Editing a minibinder against a DUF3617 family protein

The target is a DUF3617 family protein from Hyphomicrobiales.

Target sequence: MLYRLALATLLIATVPALAQPRAAERRSTDFAGQWASQPGGRAGVEIRVSGHQIEAREVFTTRTASSCGTRGGGQVNGLTANIRFQGICADGRTTSDTRCTVTLETRDRIKTSCRNGHTAVLHRVGR

Starting binder sequence: MSLEERLKKAADEIFEARKEGKSARITVPINENASISLDVDADTGYIMADLETKNGLDWLVYVDDKEELDEAFELLLKIAS

Structure prediction before any mutation:
Amino acid sequence: MLYRLALATLLIATVPALAQPRAAERRSTDFAGQWASQPGGRAGVEIRVSGHQIEAREVFTTRTASSCGTRGGGQVNGLTANIRFQGICADGRTTSDTRCTVTLETRDRIKTSCRNGHTAVLHRVGR
Amino acid sequence: MSLEERLKKAADEIFEARKEGKSARITVPINENASISLDVDADTGYIMADLETKNGLDWLVYVDDKEELDEAFELLLKIAS
Repeated sequence: MLYRLALATLLIATVPALAQPRAAERRSTDFAGQWASQPGGRAGVEIRVSGHQIEAREVFTTRTASSCGTRGGGQVNGLTANIRFQGICADGRTTSDTRCTVTLETRDRIKTSCRNGHTAVLHRVGR
Repeated sequence: MSLEERLKKAADEIFEARKEGKSARITVPINENASISLDVDADTGYIMADLETKNGLDWLVYVDDKEELDEAFELLLKIAS
């Protein structure tokens, strides 16, 4: 191992892109957690990841709680997920159905882009 | 112990954990088909009440204080009925 040669190379290639270690990188499991529409805001979505499967659930407050809520299910590949969101009511009725691409832009920021033209940015507020 | 008493005990324990800056999760069975889980996250202090059913229908409610948690219990028990 030639550690001393690596030091010389580092002095030449001090571009900021090389200063970002992989420890700051994103993984598909980083989709998991609590997400809000505003940084530091109240969670509106909970995401779970298991292998290549991803699930999303609407988070209510006592003022927004409804007999109908949104659930998402789909597949994650790398930093992109394809999720089908459905509105589902306690009586079993499905009220909506849309497909979205969800991108992990940073460890704490995701962007959603749906076939119906809807887009949203969500910010991590919990694990 | 009655269901109401079990939920109150779980709520007290979750708020105590938040006060101590600790994470905790407590699950309270409602009936054969449903349970309510309470979670607190040490880093944020966020409390979530989650009604889980065997039919796969879930409701997750964020609460700030005991009054909101009591309201959440009322809503979640109504949904579970």

All structures and binding outcomes here are computed predictions rather than measurements.

Trial 1. L60Q and Y62R change the binder's fourth strand, where both residues make backbone hydrogen bonds to target Phe60. Leu60 rests on the target's Glu46 and Val59, and Tyr62 on its Arg42. The pair is predicted to diminish binding, so the starting design remains the incumbent. No reliable complex emerges. Glutamine may pack less well than leucine, or the new arginine may repel Arg42.

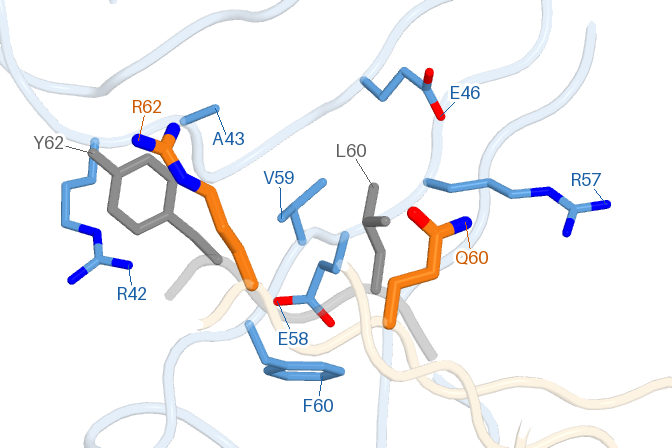
L60Q and Y62R near target Arg42, Glu46, Val59 and Phe60, with old side chains gray, new ones orange and target residues blue. Here and below, any dashes link polar atoms that lie close in one sampled model; the text counts only contacts that most of the models share.

Trial 2. L60Q now comes with T44L, at a binder loop residue that grazes target Val125 and Gly126. The calculation disfavors the variant and cannot place it with confidence. Suspicion falls on the recurring glutamine, although it is never tested alone.

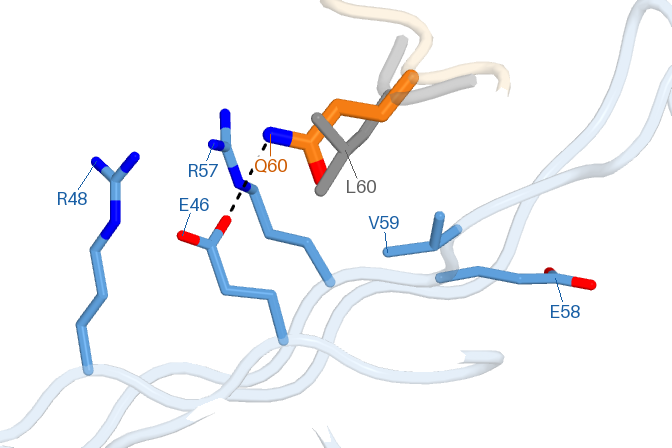
L60Q beside target Glu46, Arg57 and Val59.

Trial 3. L57M replaces a fourth-strand leucine lying against target Ile88, and A72Q enlarges a second-helix alanine that just reaches target Thr62. Together they are predicted to diminish binding. The docking is too uncertain to show which edit is responsible.

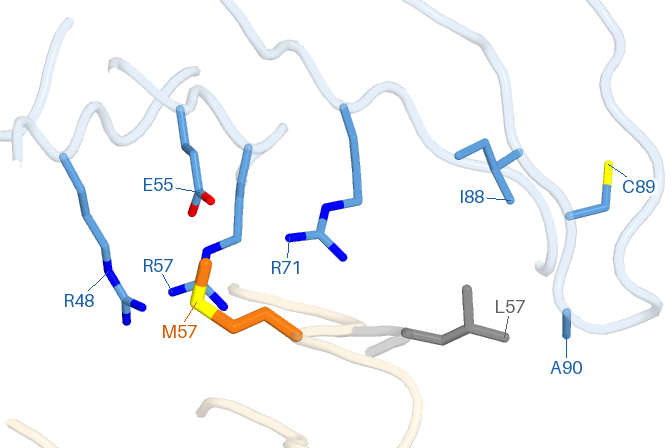
L57M, laid onto the incumbent's pose, near target Arg71, Ile88, Cys89 and Ala90.

Trial 4. E68M and E71L make two glutamates on the binder's second helix hydrophobic. Glu68 forms a salt bridge with target Arg42, while Glu71 hydrogen-bonds to target Thr62. This variant is disfavored by the calculation. Its placement is unresolved, but neither new side chain can make those polar interactions, which may account for the loss.

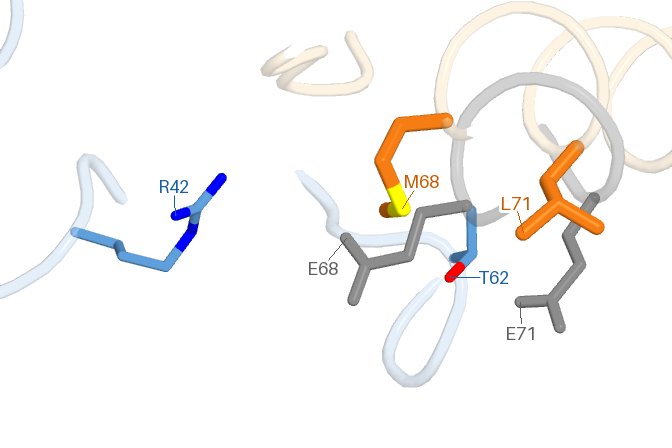
E68M and E71L with target Arg42 and Thr62.

Trial 5. M48D and L57K put charges on the binder's third and fourth strands, where Met48 lies against target Gln34 and Val59, and Leu57 against target Ile88. The edits are predicted to diminish binding, and no dependable pose results. Burying a charge against valine or isoleucine probably costs hydration with little return.

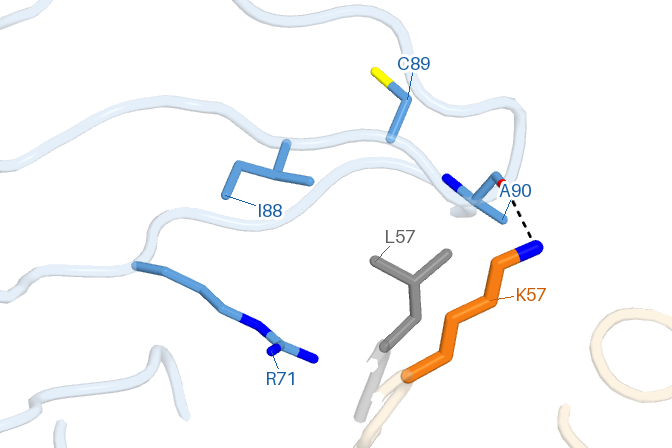
L57K near target Arg71, Ile88, Cys89 and Ala90.

Trial 6. Y46V and W59L trim two binder aromatics. Tyr46, on the third strand, touches target Val125, while Trp59, on the fourth, contacts target Phe60 and Ala90 and hydrogen-bonds to the backbone of target Ser66. The pair is predicted to boost binding greatly, and both edits enter the incumbent. Val46 now brushes target Gln34, and Leu59 keeps the Phe60 contact. Nearby, binder Asn55 gains a hydrogen bond to the Ala90 backbone and touches target Gly92, and binder Leu57 reaches target Cys68. Smaller side chains may let this edge settle closer, though neither edit can be credited separately.

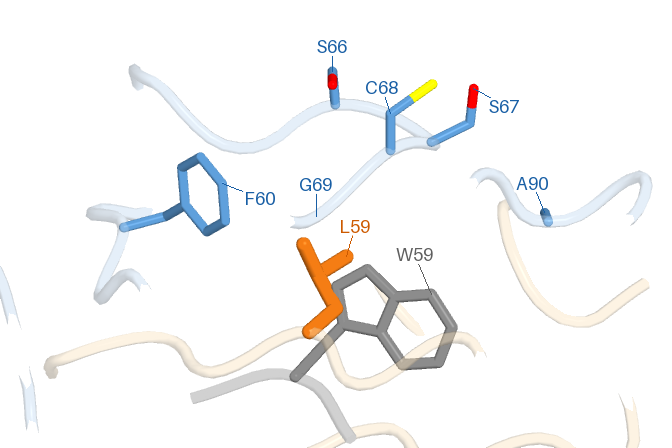
W59L among target Phe60, Ser66, Cys68 and Ala90.

Trial 7. D50W and D64G remove two binder aspartates, third-strand Asp50 paired with target Arg57 and loop Asp64 paired with target Arg42. The calculation strongly disfavors the change and finds no convincing bound arrangement. Losing both salt bridges is a plausible cause, perhaps compounded by the bulk of tryptophan.

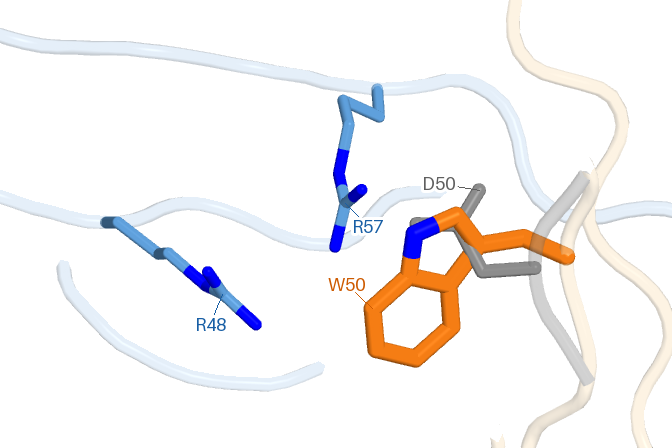
D50W, superimposed on the incumbent's pose, with target Arg48 and Arg57.

Trial 8. L60H alters the binder leucine that now spans target Glu46, Arg57 and Val59, and I79V shortens a second-helix residue touching target Ser67. These edits are predicted to diminish binding sharply. The geometry is uncertain, but a flat, polar histidine may fit poorly where leucine covers valine and the aliphatic stems of charged residues.

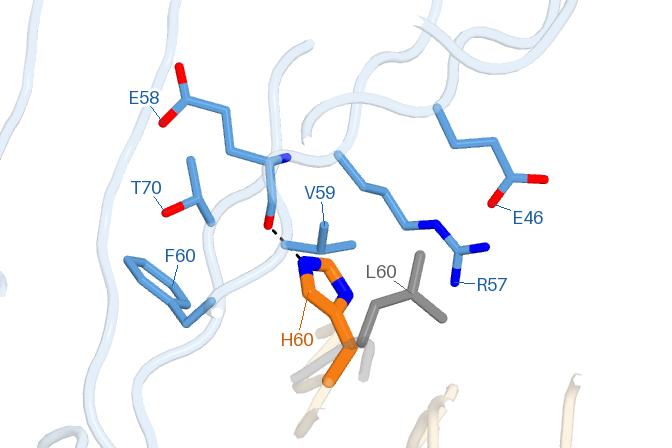
L60H facing target Glu46, Arg57, Val59 and Phe60.

Trial 9. L57V and L60Y exchange two fourth-strand leucines. Binder Leu57 sits against target Cys68, Cys89 and Ala90, and binder Leu60 against target Glu46, Arg57 and Val59. The combination is heavily disfavored by the calculation, with no trustworthy pose to inspect. Valine may fall short of its patch, or tyrosine may crowd the paired strands.

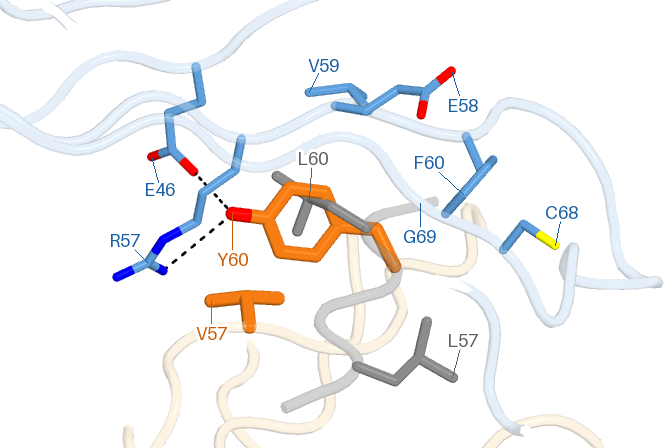
L57V and L60Y near target Glu46, Arg57, Val59 and Cys68.

Trial 10. S2T changes a binder loop residue with no persistent target contact, and V61I extends a fourth-strand valine touching target Thr61 and Thr62. The calculation favors the pair, and both edits are carried forward. Ile61 keeps those contacts and adds target Phe60 and Ala65, although binder Asp64 and Glu68 lose their salt bridges to target Arg42. Fuller packing by the extra carbon is a likely explanation, but a contribution from S2T cannot be excluded.

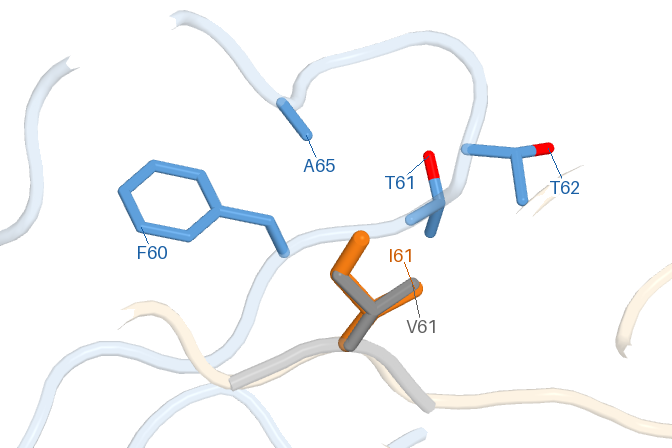
V61I against target Phe60, Thr61, Thr62 and Ala65.

Trial 11. D43E lengthens a binder loop residue that skims target Arg127, and D58N neutralizes a fourth-strand aspartate salt-bridged to target Arg57. The edits are predicted to diminish binding. Glu43 remains peripheral, while Asn58 still leans on Arg57 without the charge pairing. That loss may outweigh the return of the bridge between binder Asp64 and target Arg42.

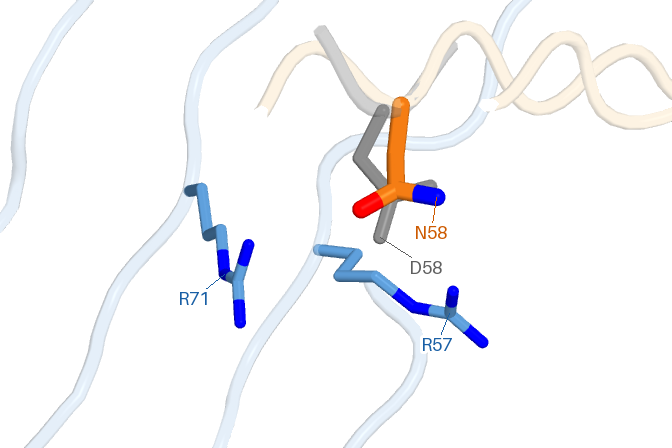
D58N with target Arg57 and Arg71.

Trial 12. Y62N and D65N introduce two asparagines. Binder Tyr62 pairs with target Phe60 through its backbone, while binder Asp65, in a loop, has no lasting target contact. The variant is predicted to boost binding and becomes the incumbent. Asn62 preserves the strand pairing and adds hydrogen bonds to target Arg42, one involving backbone. Binder Glu68 regains its bridge to Arg42, and binder Asp41 hydrogen-bonds to target Gln34. A compact amide seems to suit the space beside Arg42, though Y62N is not tested alone.

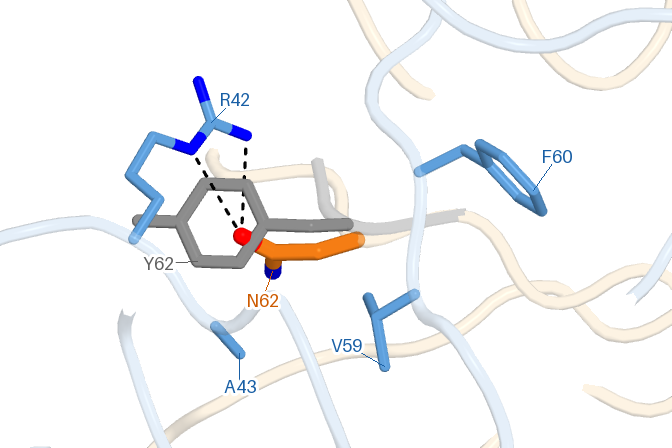
Y62N beside target Arg42, Ala43, Val59 and Phe60.

Trial 13. V46Q and L59T make two binder strand residues polar, Val46 resting on target Gln34 and Leu59 on target Phe60. The result is strongly disfavored by the calculation. Gln46 makes only glancing contacts, and binder Asp41 and Thr44 lose their hydrogen bonds to Gln34. Thr59 still meets Phe60. The longer glutamine may disturb the network around Gln34, while threonine offers the aromatic ring less nonpolar surface.

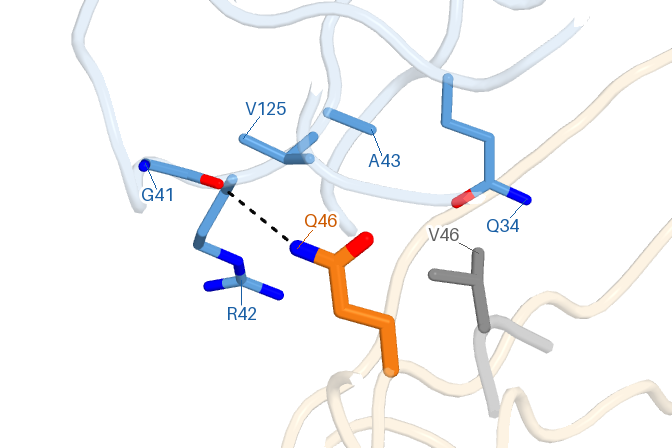
V46Q near target Gln34, Gly41, Ala43 and Val125.

Trial 14. D43E is paired with L59F, changing the binder's loop aspartate at the fringe of target Arg127 and its leucine on target Phe60. They are predicted to diminish binding substantially. Glu43 gains nothing, while Phe59 spreads onto target Ser67 and Cys68. The binder loses hydrogen bonds from Asn55 to target Ala90 and from Asp41 and Thr44 to target Gln34. The Asn55 bond is also absent with Trp59, suggesting that an aromatic ring here shifts the binder's seating.

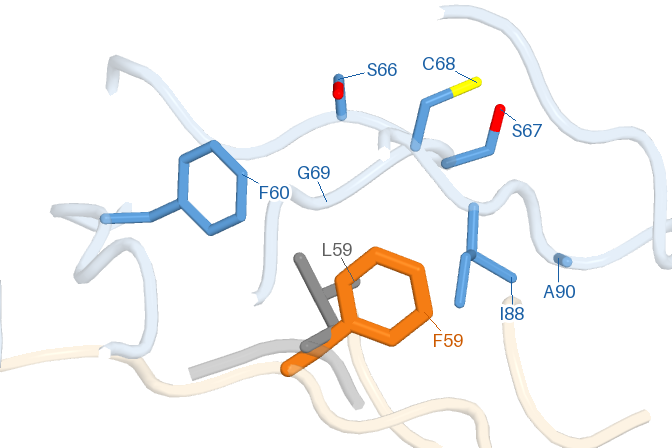
L59F among target Phe60, Ser67, Cys68 and Ala90.

Trial 15. D50L replaces the binder's third-strand salt-bridge partner for target Arg57, and A72R enlarges the helix alanine just within reach of target Thr62. The calculation disfavors this by a wide margin. Leu50 lies against Arg57, which picks up a bridge to binder Glu52. Arg72 contacts Thr62, while binder Glu71 loses its hold on that threonine. The new bridge may be a poor substitute, or the arginine may displace a useful hydrogen bond.

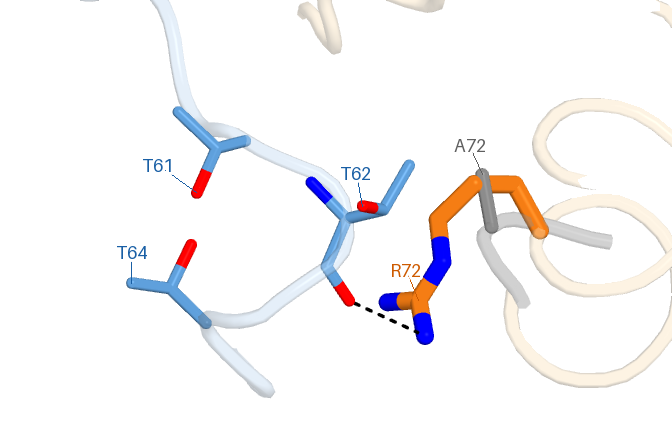
A72R near target Thr61, Thr62 and Thr64.

Trial 16. L59M and N62D alter the binder's fourth strand, where Leu59 touches target Phe60 and Asn62 hydrogen-bonds to target Arg42 and Phe60. The pair is predicted to diminish binding greatly. Yet Met59 adds target Cys68, and Asp62 forms a salt bridge with Arg42 while keeping the backbone bonds. The contacts do not explain this result, although methionine's flexibility or the desolvation of aspartate could carry a cost.

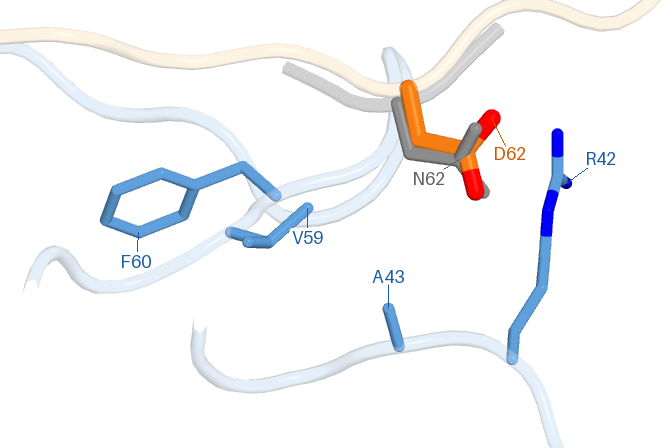
N62D with target Arg42, Ala43, Val59 and Phe60.

Trial 17. L60M changes the binder leucine covering target Glu46, Arg57 and Val59, and A72L changes the alanine grazing target Thr62. This variant is strongly disfavored by the calculation. Both new residues keep their predecessors' partners, though binder Asp41 loses its hydrogen bond to target Gln34. The local contacts give no clear cause. Leucine's branched shape may matter at position 60, or position 72 may have little room.

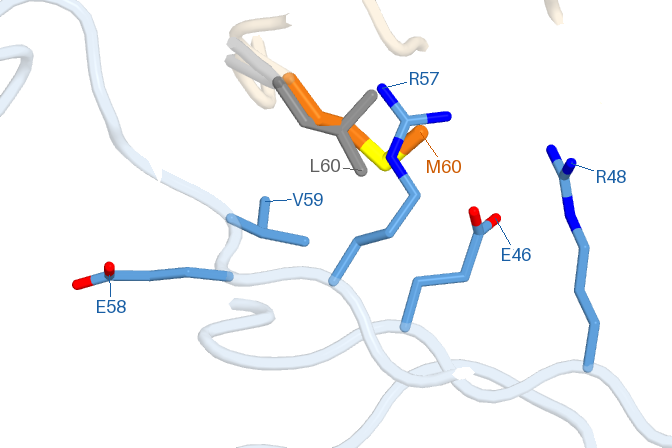
L60M facing target Glu46, Arg57 and Val59.

The best design overall is the incumbent from trial 12, carrying S2T, Y46V, W59L, V61I, Y62N and D65N. It is predicted to bind far better than the starting design, with a confidently modelled interface.

Final binder sequence: MTLEERLKKAADEIFEARKEGKSARITVPINENASISLDVDADTGVIMADLETKNGLDLLINVDNKEELDEAFELLLKIAS

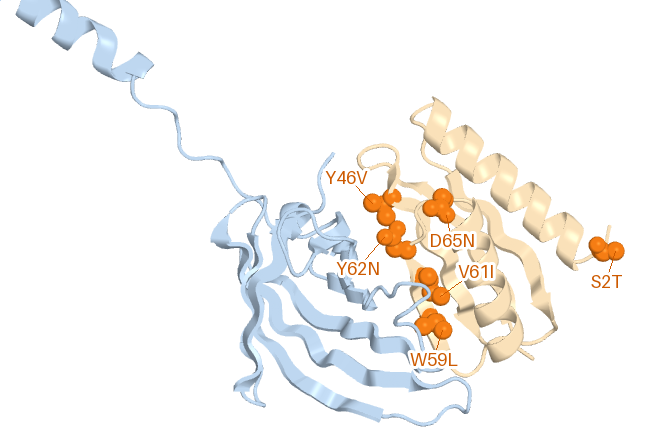
The whole final complex, with the target pale blue, the binder pale orange and side chains that differ from the start as orange spheres.

The predictions favor a binder whose fourth strand pairs with the backbone of target Phe60 through positions 60 and 62 and presents medium-sized, branched aliphatic side chains. Binder Leu57 covers target Cys68, Cys89 and Ala90, and binder Leu59 meets target Phe60. Binder Leu60 spans target Glu46, Arg57 and Val59, while binder Ile61 fills the space by target Phe60, Thr61, Thr62 and Ala65.

Around this core, the calculation favors polar partners for the target's polar groups. The binder's Asp50 and Asp58 pair with target Arg57, its neutral Asn62 and acidic Asp64 and Glu68 engage target Arg42, and its Glu71 hydrogen-bonds to target Thr62. A small binder Val46 accompanies the hydrogen bonds from Asp41 and Thr44 to target Gln34, and binder Asn55 holds the backbone of target Ala90.

The predictions argue against replacing binder Leu57 or Leu60, putting an aromatic, polar or more flexible residue at position 59, removing the acids facing target Arg57, or enlarging binder Ala72. Because the edits all come in pairs, these preferences for single positions are inferences. Extra contacts alone are a poor guide, and the favored designs combine snug aliphatic packing with an intact rim of hydrogen bonds.